User: The target is a MarR family winged helix-turn-helix transcriptional regulator from Clostridium.

Target sequence: MCYSGGCAEKLISLFKSIQGCLKSISQEFELTVPEMMIMLELYENKTMSLNELSEKIEFPKSSVSRIVDGLVNREYVSRKIPAENRRMVNLSISTKCLKCIDVAGINDRFDDVVVGGLEPEKAERMISGLEELSSILNKDRK

Starting minibinder: SERLRRIKRRLREEAERNLPPLAVDLIQSSLDLYVDDDVDQPFDEAGLRFFYNSTVRTYRAFAALAA

In silico complex, binder last:
């Protein structure tokens, strides 16, 4: 029973294990963890404003803006300003990057690490447990 | 980069003065996750402090579950 003072230690250990996984996968794709998170969001959503991106990944807008500047300079991300609204800046994965980096493959690596090799029923139970834990933890963040 | 390493060291020292060892370890792990020592990244001290504060909140949430 983990309530003999072990619950917090187990949650911290799990959190550090997740961090290690993120780092290992990001290194496989030669990205920093923040760069990887940004590119995955842009890949999944096709195009996003800076505000939408910052809110989704829950990083300060100024930090996201600076990381995006770097990705634009490396030609991994494209920045477009619609002619009808010059205050709106749309971000997307650059066409050049889509040919050079397997961004979809990053998600495949996460799936492989987390549920790879598990029977579908066990994978489903594990994901359901993670969703319930996430809900409990998010309730206390507000 | 040497600038980012100095900021991380300063924040760890602050954590060591004010927080339990397990929280200090978690803060170091989180800073190392987001900020590579060998890459010049566009974070400033305010950005790294955001990660520090977020990690402290996470630690406290975990500790509250144990109570």
């Amino acid at each position: 029973m983990c309530y003999s003072g072990g619950c917090a230690e187990k949650l911290i250990s799990l959190f550090k294990s997740i961090q290690g996984c993120l780092k290992s996968i990001s290194q496989e794709f030669e990205l920093t963890v923040p760069e990887m998170m940004i590119m995955l969001e842009l890949y999944e959503n096709k195009t996003m404003s800076l505000n939408e991106l910052s809110e989704k990944i829950e990083f300060p807008k100024s930090s996201v803006s600076r990381i995006v500047d770097g990705l634009v300079n490396r030609e991994y991300v494209s920045r477009k300003i619609p002619a009808e609204n010059r205050r709106m800046v749309n971000l997307s994965i650059s066409t050049k990057c889509l040919k050079c980096i397997d961004v979809a493959g990053i998600n495949d690596r996460f799936d492989d690490v987390v549920v790879g090799g598990l029977e579908p029923e066990k994978a489903e139970r594990m994901i359901s447990g993670l969703e319930e834990l996430s809900s409990i933890l998010n309730k206390d963040r507000k | 980069s040497e600038r980012l390493r100095r900021i991380k060291r300063r924040l760890r020292e602050e954590a060591e003065r004010n927080l339990p060892p397990l929280a200090v370890d978690l803060i170091q792990s989180s800073l190392d996750l987001y900020v590579d020592d060998d890459v010049d990244q566009p974070f400033d001290e305010a950005g790294l402090r955001f990660f520090y504060n977020s990690t402290v909140r996470t630690y406290r949430a975990f500790a509250a579950l144990a109570a």

All structures and binding outcomes here are computed predictions, not measurements.

The first design makes two swaps in the binder's third helix, S54R and A63M. Ser54 has no lasting contact with the target, and Ala63 only grazes target Ala8. What happens?

Model: Predicted affinity increases, and this design becomes the baseline. Arg54 hydrogen bonds to the backbone of target Glu58 and lies against Phe59, while Met63 still only grazes Ala8. Arginine's longer reach is a plausible reason, though neither swap is tried alone.

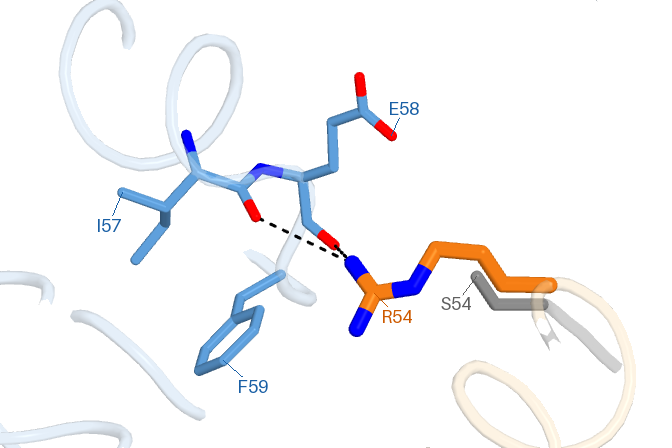
S54R beside target Ile57, Glu58 and Phe59, with the old side chain gray, the new one orange and target residues blue. In every panel, a dashed line is a polar contact in that particular model; some don't hold up in repeat predictions, and the text doesn't count them.

User: What about Q41R with F51L? Gln41, in a binder loop, rests on target Thr32, and Phe51 on target Phe59.

Model: Computed binding is about the same, so the baseline stays. Arg41 forms a salt bridge with target Glu35 and a hydrogen bond to the Glu30 backbone, but sits near the like charge of Arg74, which may offset the gain. Leu51 keeps a nonpolar contact with Phe59.

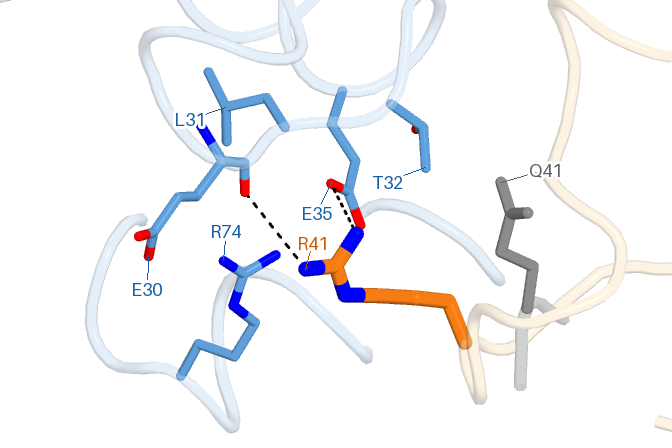
Q41R, with the old binder laid onto the new pose, near target Glu30, Leu31, Thr32, Glu35 and Arg74.

User: And T55A? Binder Thr55 makes no consistent contact with the target.

Model: The design scores level with the baseline and is not kept. Ala55 has no stable contact either, so this position probably contributes little.

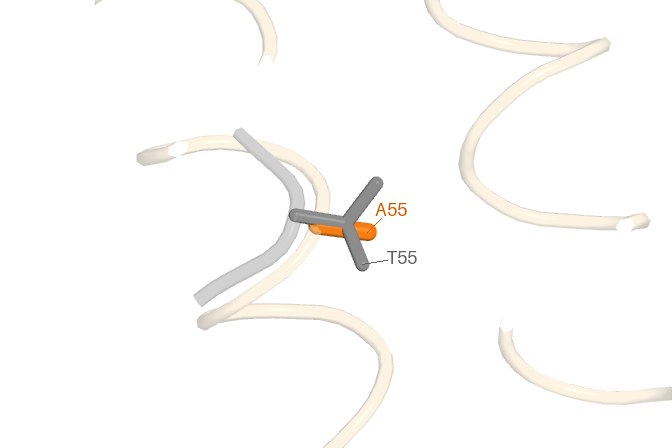
T55A, with no target residue close enough to draw.

User: In the binder's second helix, Leu33 sits against target Gln19, Leu22, Lys23 and Val33. What does L33F do?

Model: It is expected to help, and Phe33 joins Arg54 and Met63 in the baseline. The ring touches the same residues and may fill the space among them more fully. Nearby, binder Ser30 and the Asp32 backbone regain hydrogen bonds to target Gln19 and Lys23 that the first design had lost.

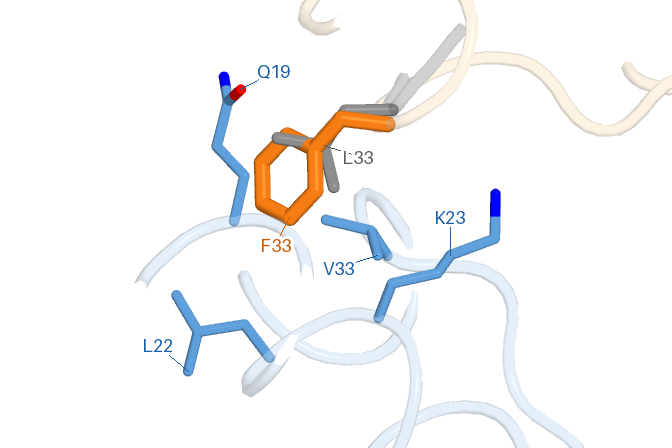
L33F among target Gln19, Leu22, Lys23 and Val33.

User: How does S29K with F51Q fare? Binder Ser29 touches target Lys16 and hydrogen bonds to Gln19, while Phe51 leans on target Phe59.

Model: Computed binding goes down sharply. Lys29 loses the hydrogen bond and brings a positive charge beside Lys16. Gln51 only brushes target Phe59 and Pro60, and binder Phe50 also loses Phe59. Charge repulsion and weaker nonpolar packing could both contribute.

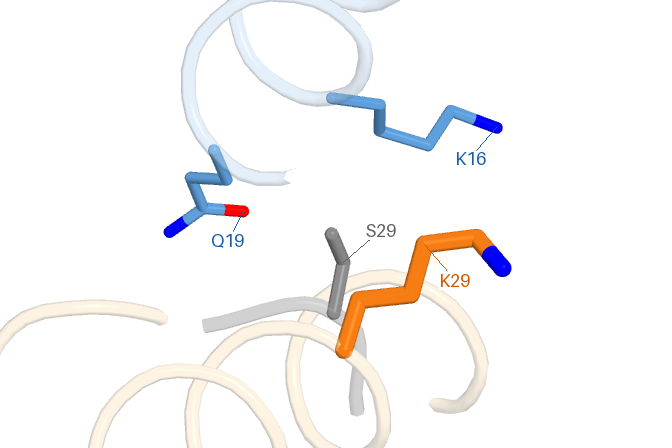
S29K beside target Lys16 and Gln19.

User: Suppose that serine, next to target Lys16 and Gln19, gets S29V, together with F62L. Binder Phe62 nestles among target Leu11, Ile12, Phe15 and Leu137.

Model: This design is predicted to bind worse. Val29 touches Lys16 and Gln19, but its side chain cannot hydrogen bond. Leu62 holds Leu11 and Ile12 while losing Phe15 and Leu137, suggesting it is too small to span the patch. Either swap could be responsible.

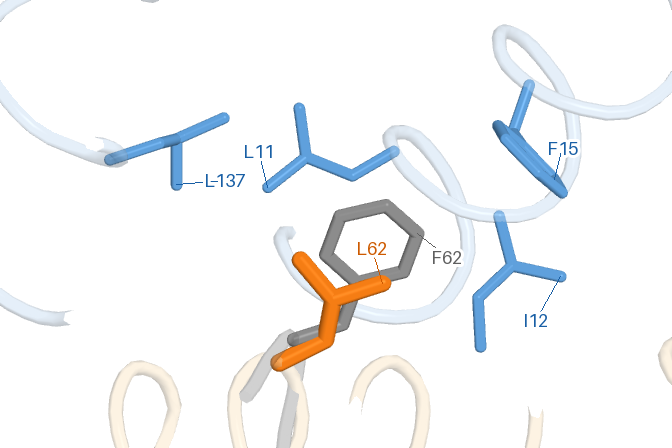
F62L with target Leu11, Ile12, Phe15 and Leu137.

User: Binder Leu65 lies against target Ile136 and Leu137. What comes of L65A?

Model: Predicted affinity is essentially unchanged, and the baseline stands. Ala65 makes only glancing contact with target Leu11, Leu137 and Asp140, so the leucine's packing seems dispensable.

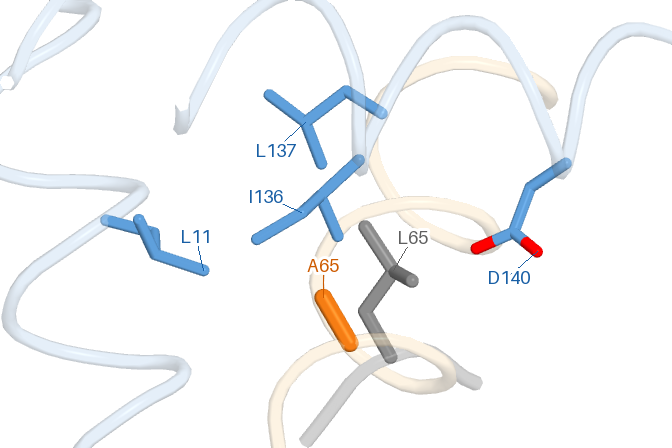
L65A near target Leu11, Ile136, Leu137 and Asp140.

User: What about F51H with F62L? These replace the binder's ring on target Phe59 and its ring among target Leu11, Ile12, Phe15 and Leu137.

Model: The pair is expected to hurt. His51 still meets Phe59, though it is more polar, and Leu62 retains only Leu11. Both designs containing F62L lose coverage of this hydrophobic patch, which points toward that swap without isolating it.

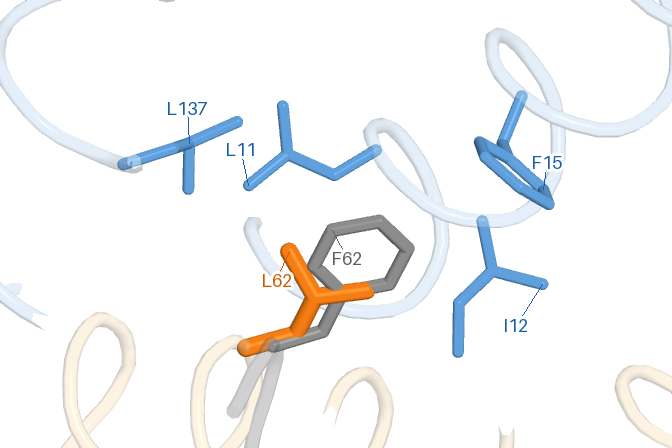
F62L alongside target Leu11, Ile12, Phe15 and Leu137.

User: And M63W with L65F? In the baseline, Met63 touches target Ala8, and Leu65 touches target Ile136 and Leu137.

Model: Computed binding hardly moves, so neither is carried forward. Trp63 stays on Ala8, and Phe65 meets target Leu11, Leu133 and Ile136. Extra bulk at this end of the helix appears to be tolerated without adding much.

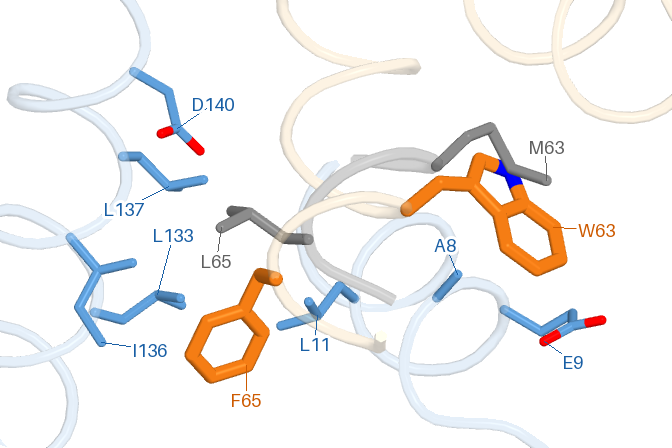
L65F and M63W near target Ala8, Glu9, Leu11, Leu133, Ile136, Leu137 and Asp140.

User: What does S29Y do to the serine that touches target Lys16 and hydrogen bonds to Gln19?

Model: It scores about even with the baseline, which stays. Tyr29 lies against both residues and hydrogen bonds to the Lys16 backbone. There is evidently room for a large side chain, and the new bond may make up for the old one.

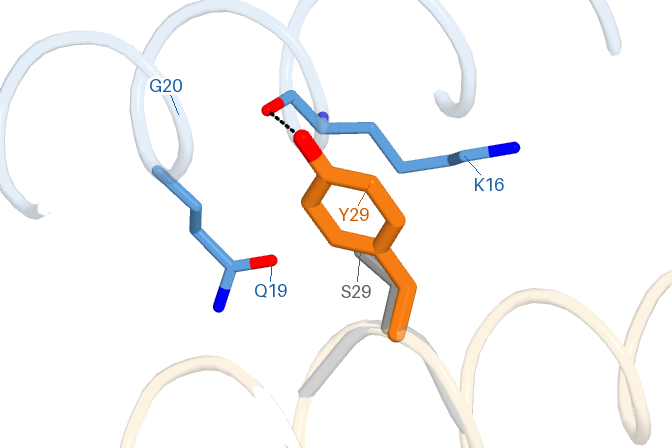
S29Y beside target Lys16, Gln19 and Gly20.

User: F33G removes the binder side chain that contacts target Gln19, Leu22, Lys23 and Val33. What is the result?

Model: Predicted affinity decreases. Gly33 is left with faint contacts, binder Ser29 and Ser30 lose their hydrogen bonds to Gln19, and binder Asp25 loses its salt bridge to target Lys16. The ring probably helps seat this whole stretch, and glycine may also loosen the helix.

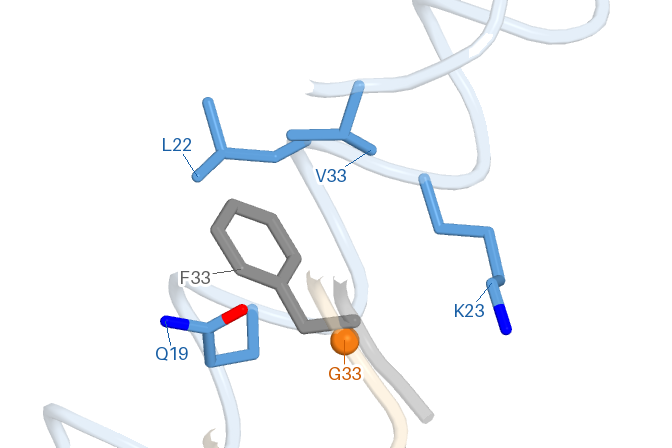
F33G with target Gln19, Leu22, Lys23 and Val33.

User: How about D32N with F33L? Binder Asp32 hydrogen bonds through its backbone to target Lys23, and Phe33 sits among target Gln19, Leu22, Lys23 and Val33.

Model: The design scores far below the baseline. Both new residues keep those contacts, so the contacts do not explain the drop. Returning to leucine undoes an earlier predicted gain, and removing a negative charge near Lys23 may add to the cost.

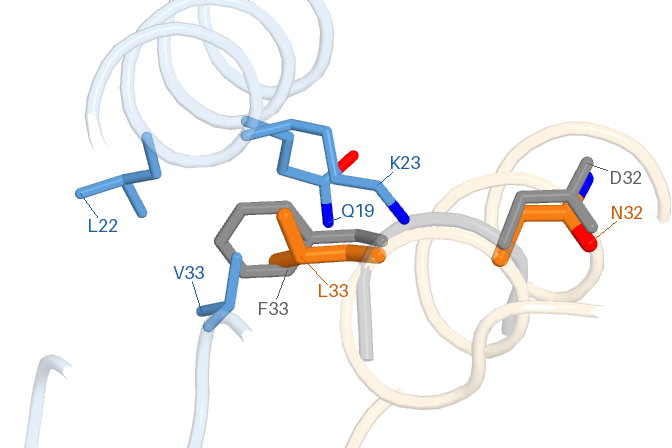
F33L and D32N near target Gln19, Leu22, Lys23 and Val33.

User: What happens with P42M and F62N? Pro42, in the binder loop, rests on target Arg66 and Ile67, with a backbone hydrogen bond to Arg66. Phe62 covers target Leu11, Ile12, Phe15 and Leu137.

Model: It is predicted to bind much worse, and its placement on the target is too uncertain to read contacts. Asparagine is small and polar for that hydrophobic patch, and losing proline may relax the loop, but the effects cannot be separated.

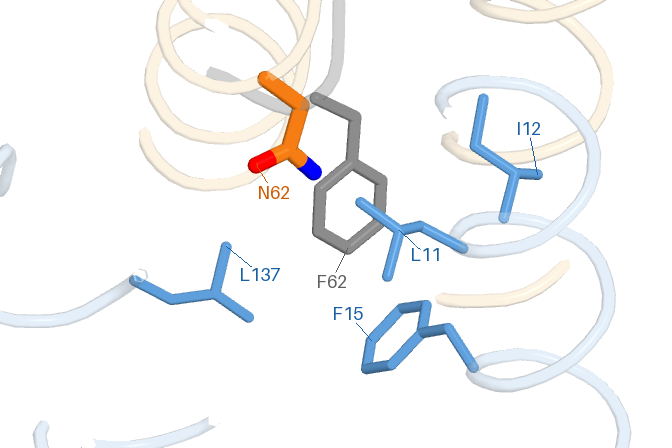
F62N with target Leu11, Ile12, Phe15 and Leu137.

User: And D25P with L26K? Binder Asp25 forms a salt bridge with target Lys16, and Leu26 lies on target Ile12 and Phe15.

Model: Predicted affinity decreases steeply, and no reliable bound structure emerges. Proline cannot form the salt bridge and tends to break helices, while lysine would put a charge against nonpolar residues. Either might be enough.

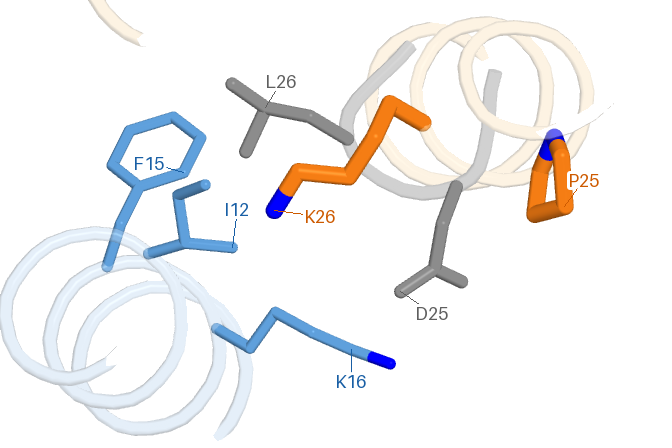
L26K and D25P near target Ile12, Phe15 and Lys16.

User: What of F33R with T58A? Binder Phe33 contacts target Gln19, Leu22, Lys23 and Val33, and Thr58 touches target Phe15.

Model: These swaps are expected to hurt badly, and the model cannot place the binder with confidence. Arginine would bring positive charge into a partly hydrophobic site beside Lys23, and alanine would offer Phe15 less surface. Their separate costs are unknown.

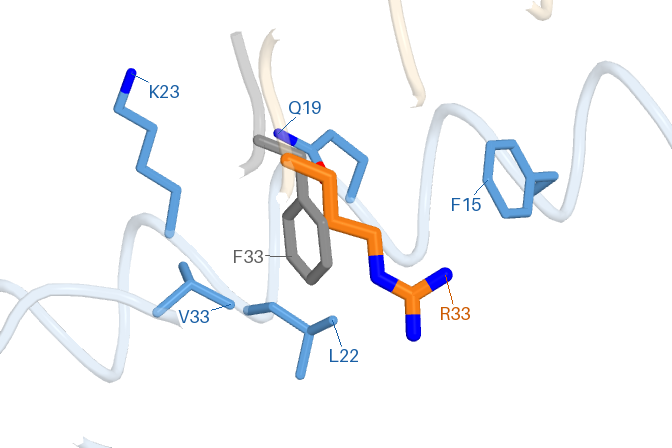
F33R with target Phe15, Gln19, Leu22, Lys23 and Val33.

User: Binder Tyr59 rests on target Ile12. How does Y59V fare?

Model: Computed binding goes down. Val59 has no lasting target contact, and binder Met63 loses its contact with target Ala8. Valine is probably too short to reach Ile12, and it is also less suited to a helix.

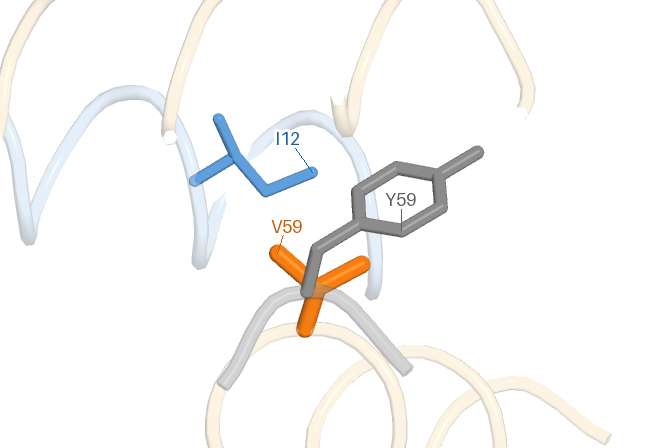
Y59V beside target Ile12.

User: What about D25E, at the binder aspartate paired with target Lys16?

Model: Predicted affinity holds steady, and the baseline keeps Asp25. Glu25 forms the same salt bridge, so either acidic side chain seems to serve.

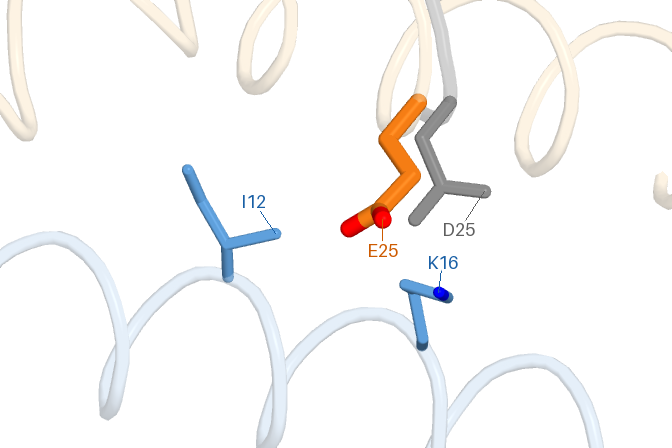
D25E near target Ile12 and Lys16.

User: And F51N with F62V? Binder Phe51 meets target Phe59, while Phe62 meets target Leu11, Ile12, Phe15 and Leu137.

Model: This design scores below the baseline. Asn51 loses regular contact with the target. Val62 touches target Ala8, Leu11 and Ile12 but misses Phe15 and Leu137. Reduced hydrophobic coverage at one or both sites is the likely cause.

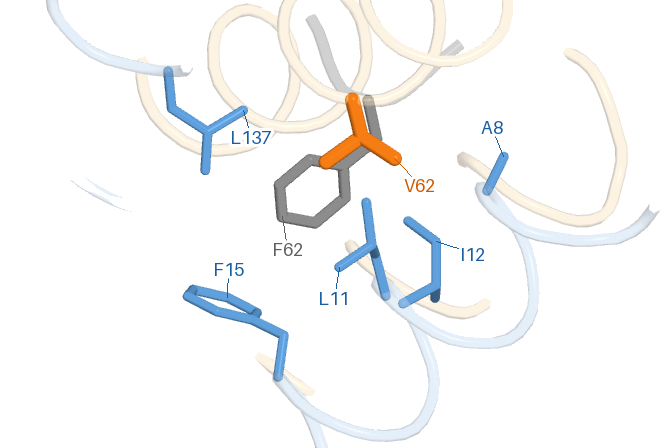
F62V among target Ala8, Leu11, Ile12, Phe15 and Leu137.

User: What does S30T with L65A do? Binder Ser30 hydrogen bonds to target Gln19, and Leu65 lies against target Ile136 and Leu137.

Model: The design is predicted to bind better and becomes the baseline. Thr30 keeps the hydrogen bond, Ala65 just skims target Leu11, and binder Tyr34 regains contact with target Val33. Since L65A alone made little difference, S30T is the likelier source, perhaps through snugger packing by its methyl group, though the swaps may act together.

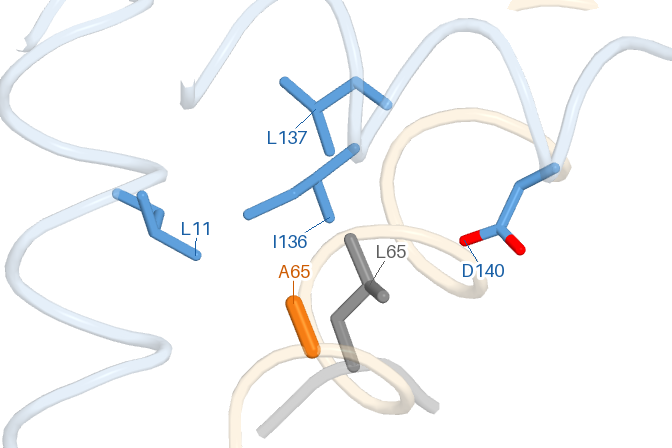
L65A beside target Leu11, Ile136, Leu137 and Asp140.

User: Which design is best overall?

Model: That one, carrying S30T, L33F, S54R, A63M and L65A. It scores far above the starting binder, with a confidently predicted interface.

Final sequence: SERLRRIKRRLREEAERNLPPLAVDLIQSTLDFYVDDDVDQPFDEAGLRFFYNRTVRTYRAFMAAAA

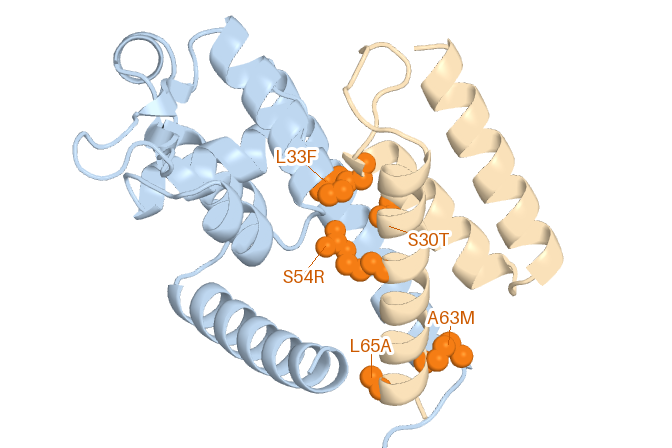
The final complex, with the target pale blue, the binder pale orange and side chains that differ from the start as orange spheres.

User: What does this target want from a binder?

Model: The predictions favor large hydrophobic side chains at several sites. Phenylalanine at binder position 33 suits the site formed by target Gln19, Leu22, Lys23 and Val33. Binder Phe62, supported by Leu26, Thr58 and Tyr59, covers the patch of target Leu11, Ile12, Phe15 and Leu137. Binder Tyr34, Phe50 and Phe51 gather around target Phe59, with leucine apparently acceptable at 51.

Around these, the favored design has hydroxyl groups at 29 and 30 for target Gln19, and arginine at 54 for the target Glu58 backbone. Binder Asp36 and Asp44 pair with target Lys23 and Arg66, though neither was varied. Positions 55 and 65 appear forgiving.

The predictions argue against shrinking binder residues 33, 59 or 62. With less certainty, because the swaps came in pairs, they also disfavor polar residues at 51 or 62, positive charge at 26, 29 or 33, proline at 25, and giving up Asp32 or Pro42.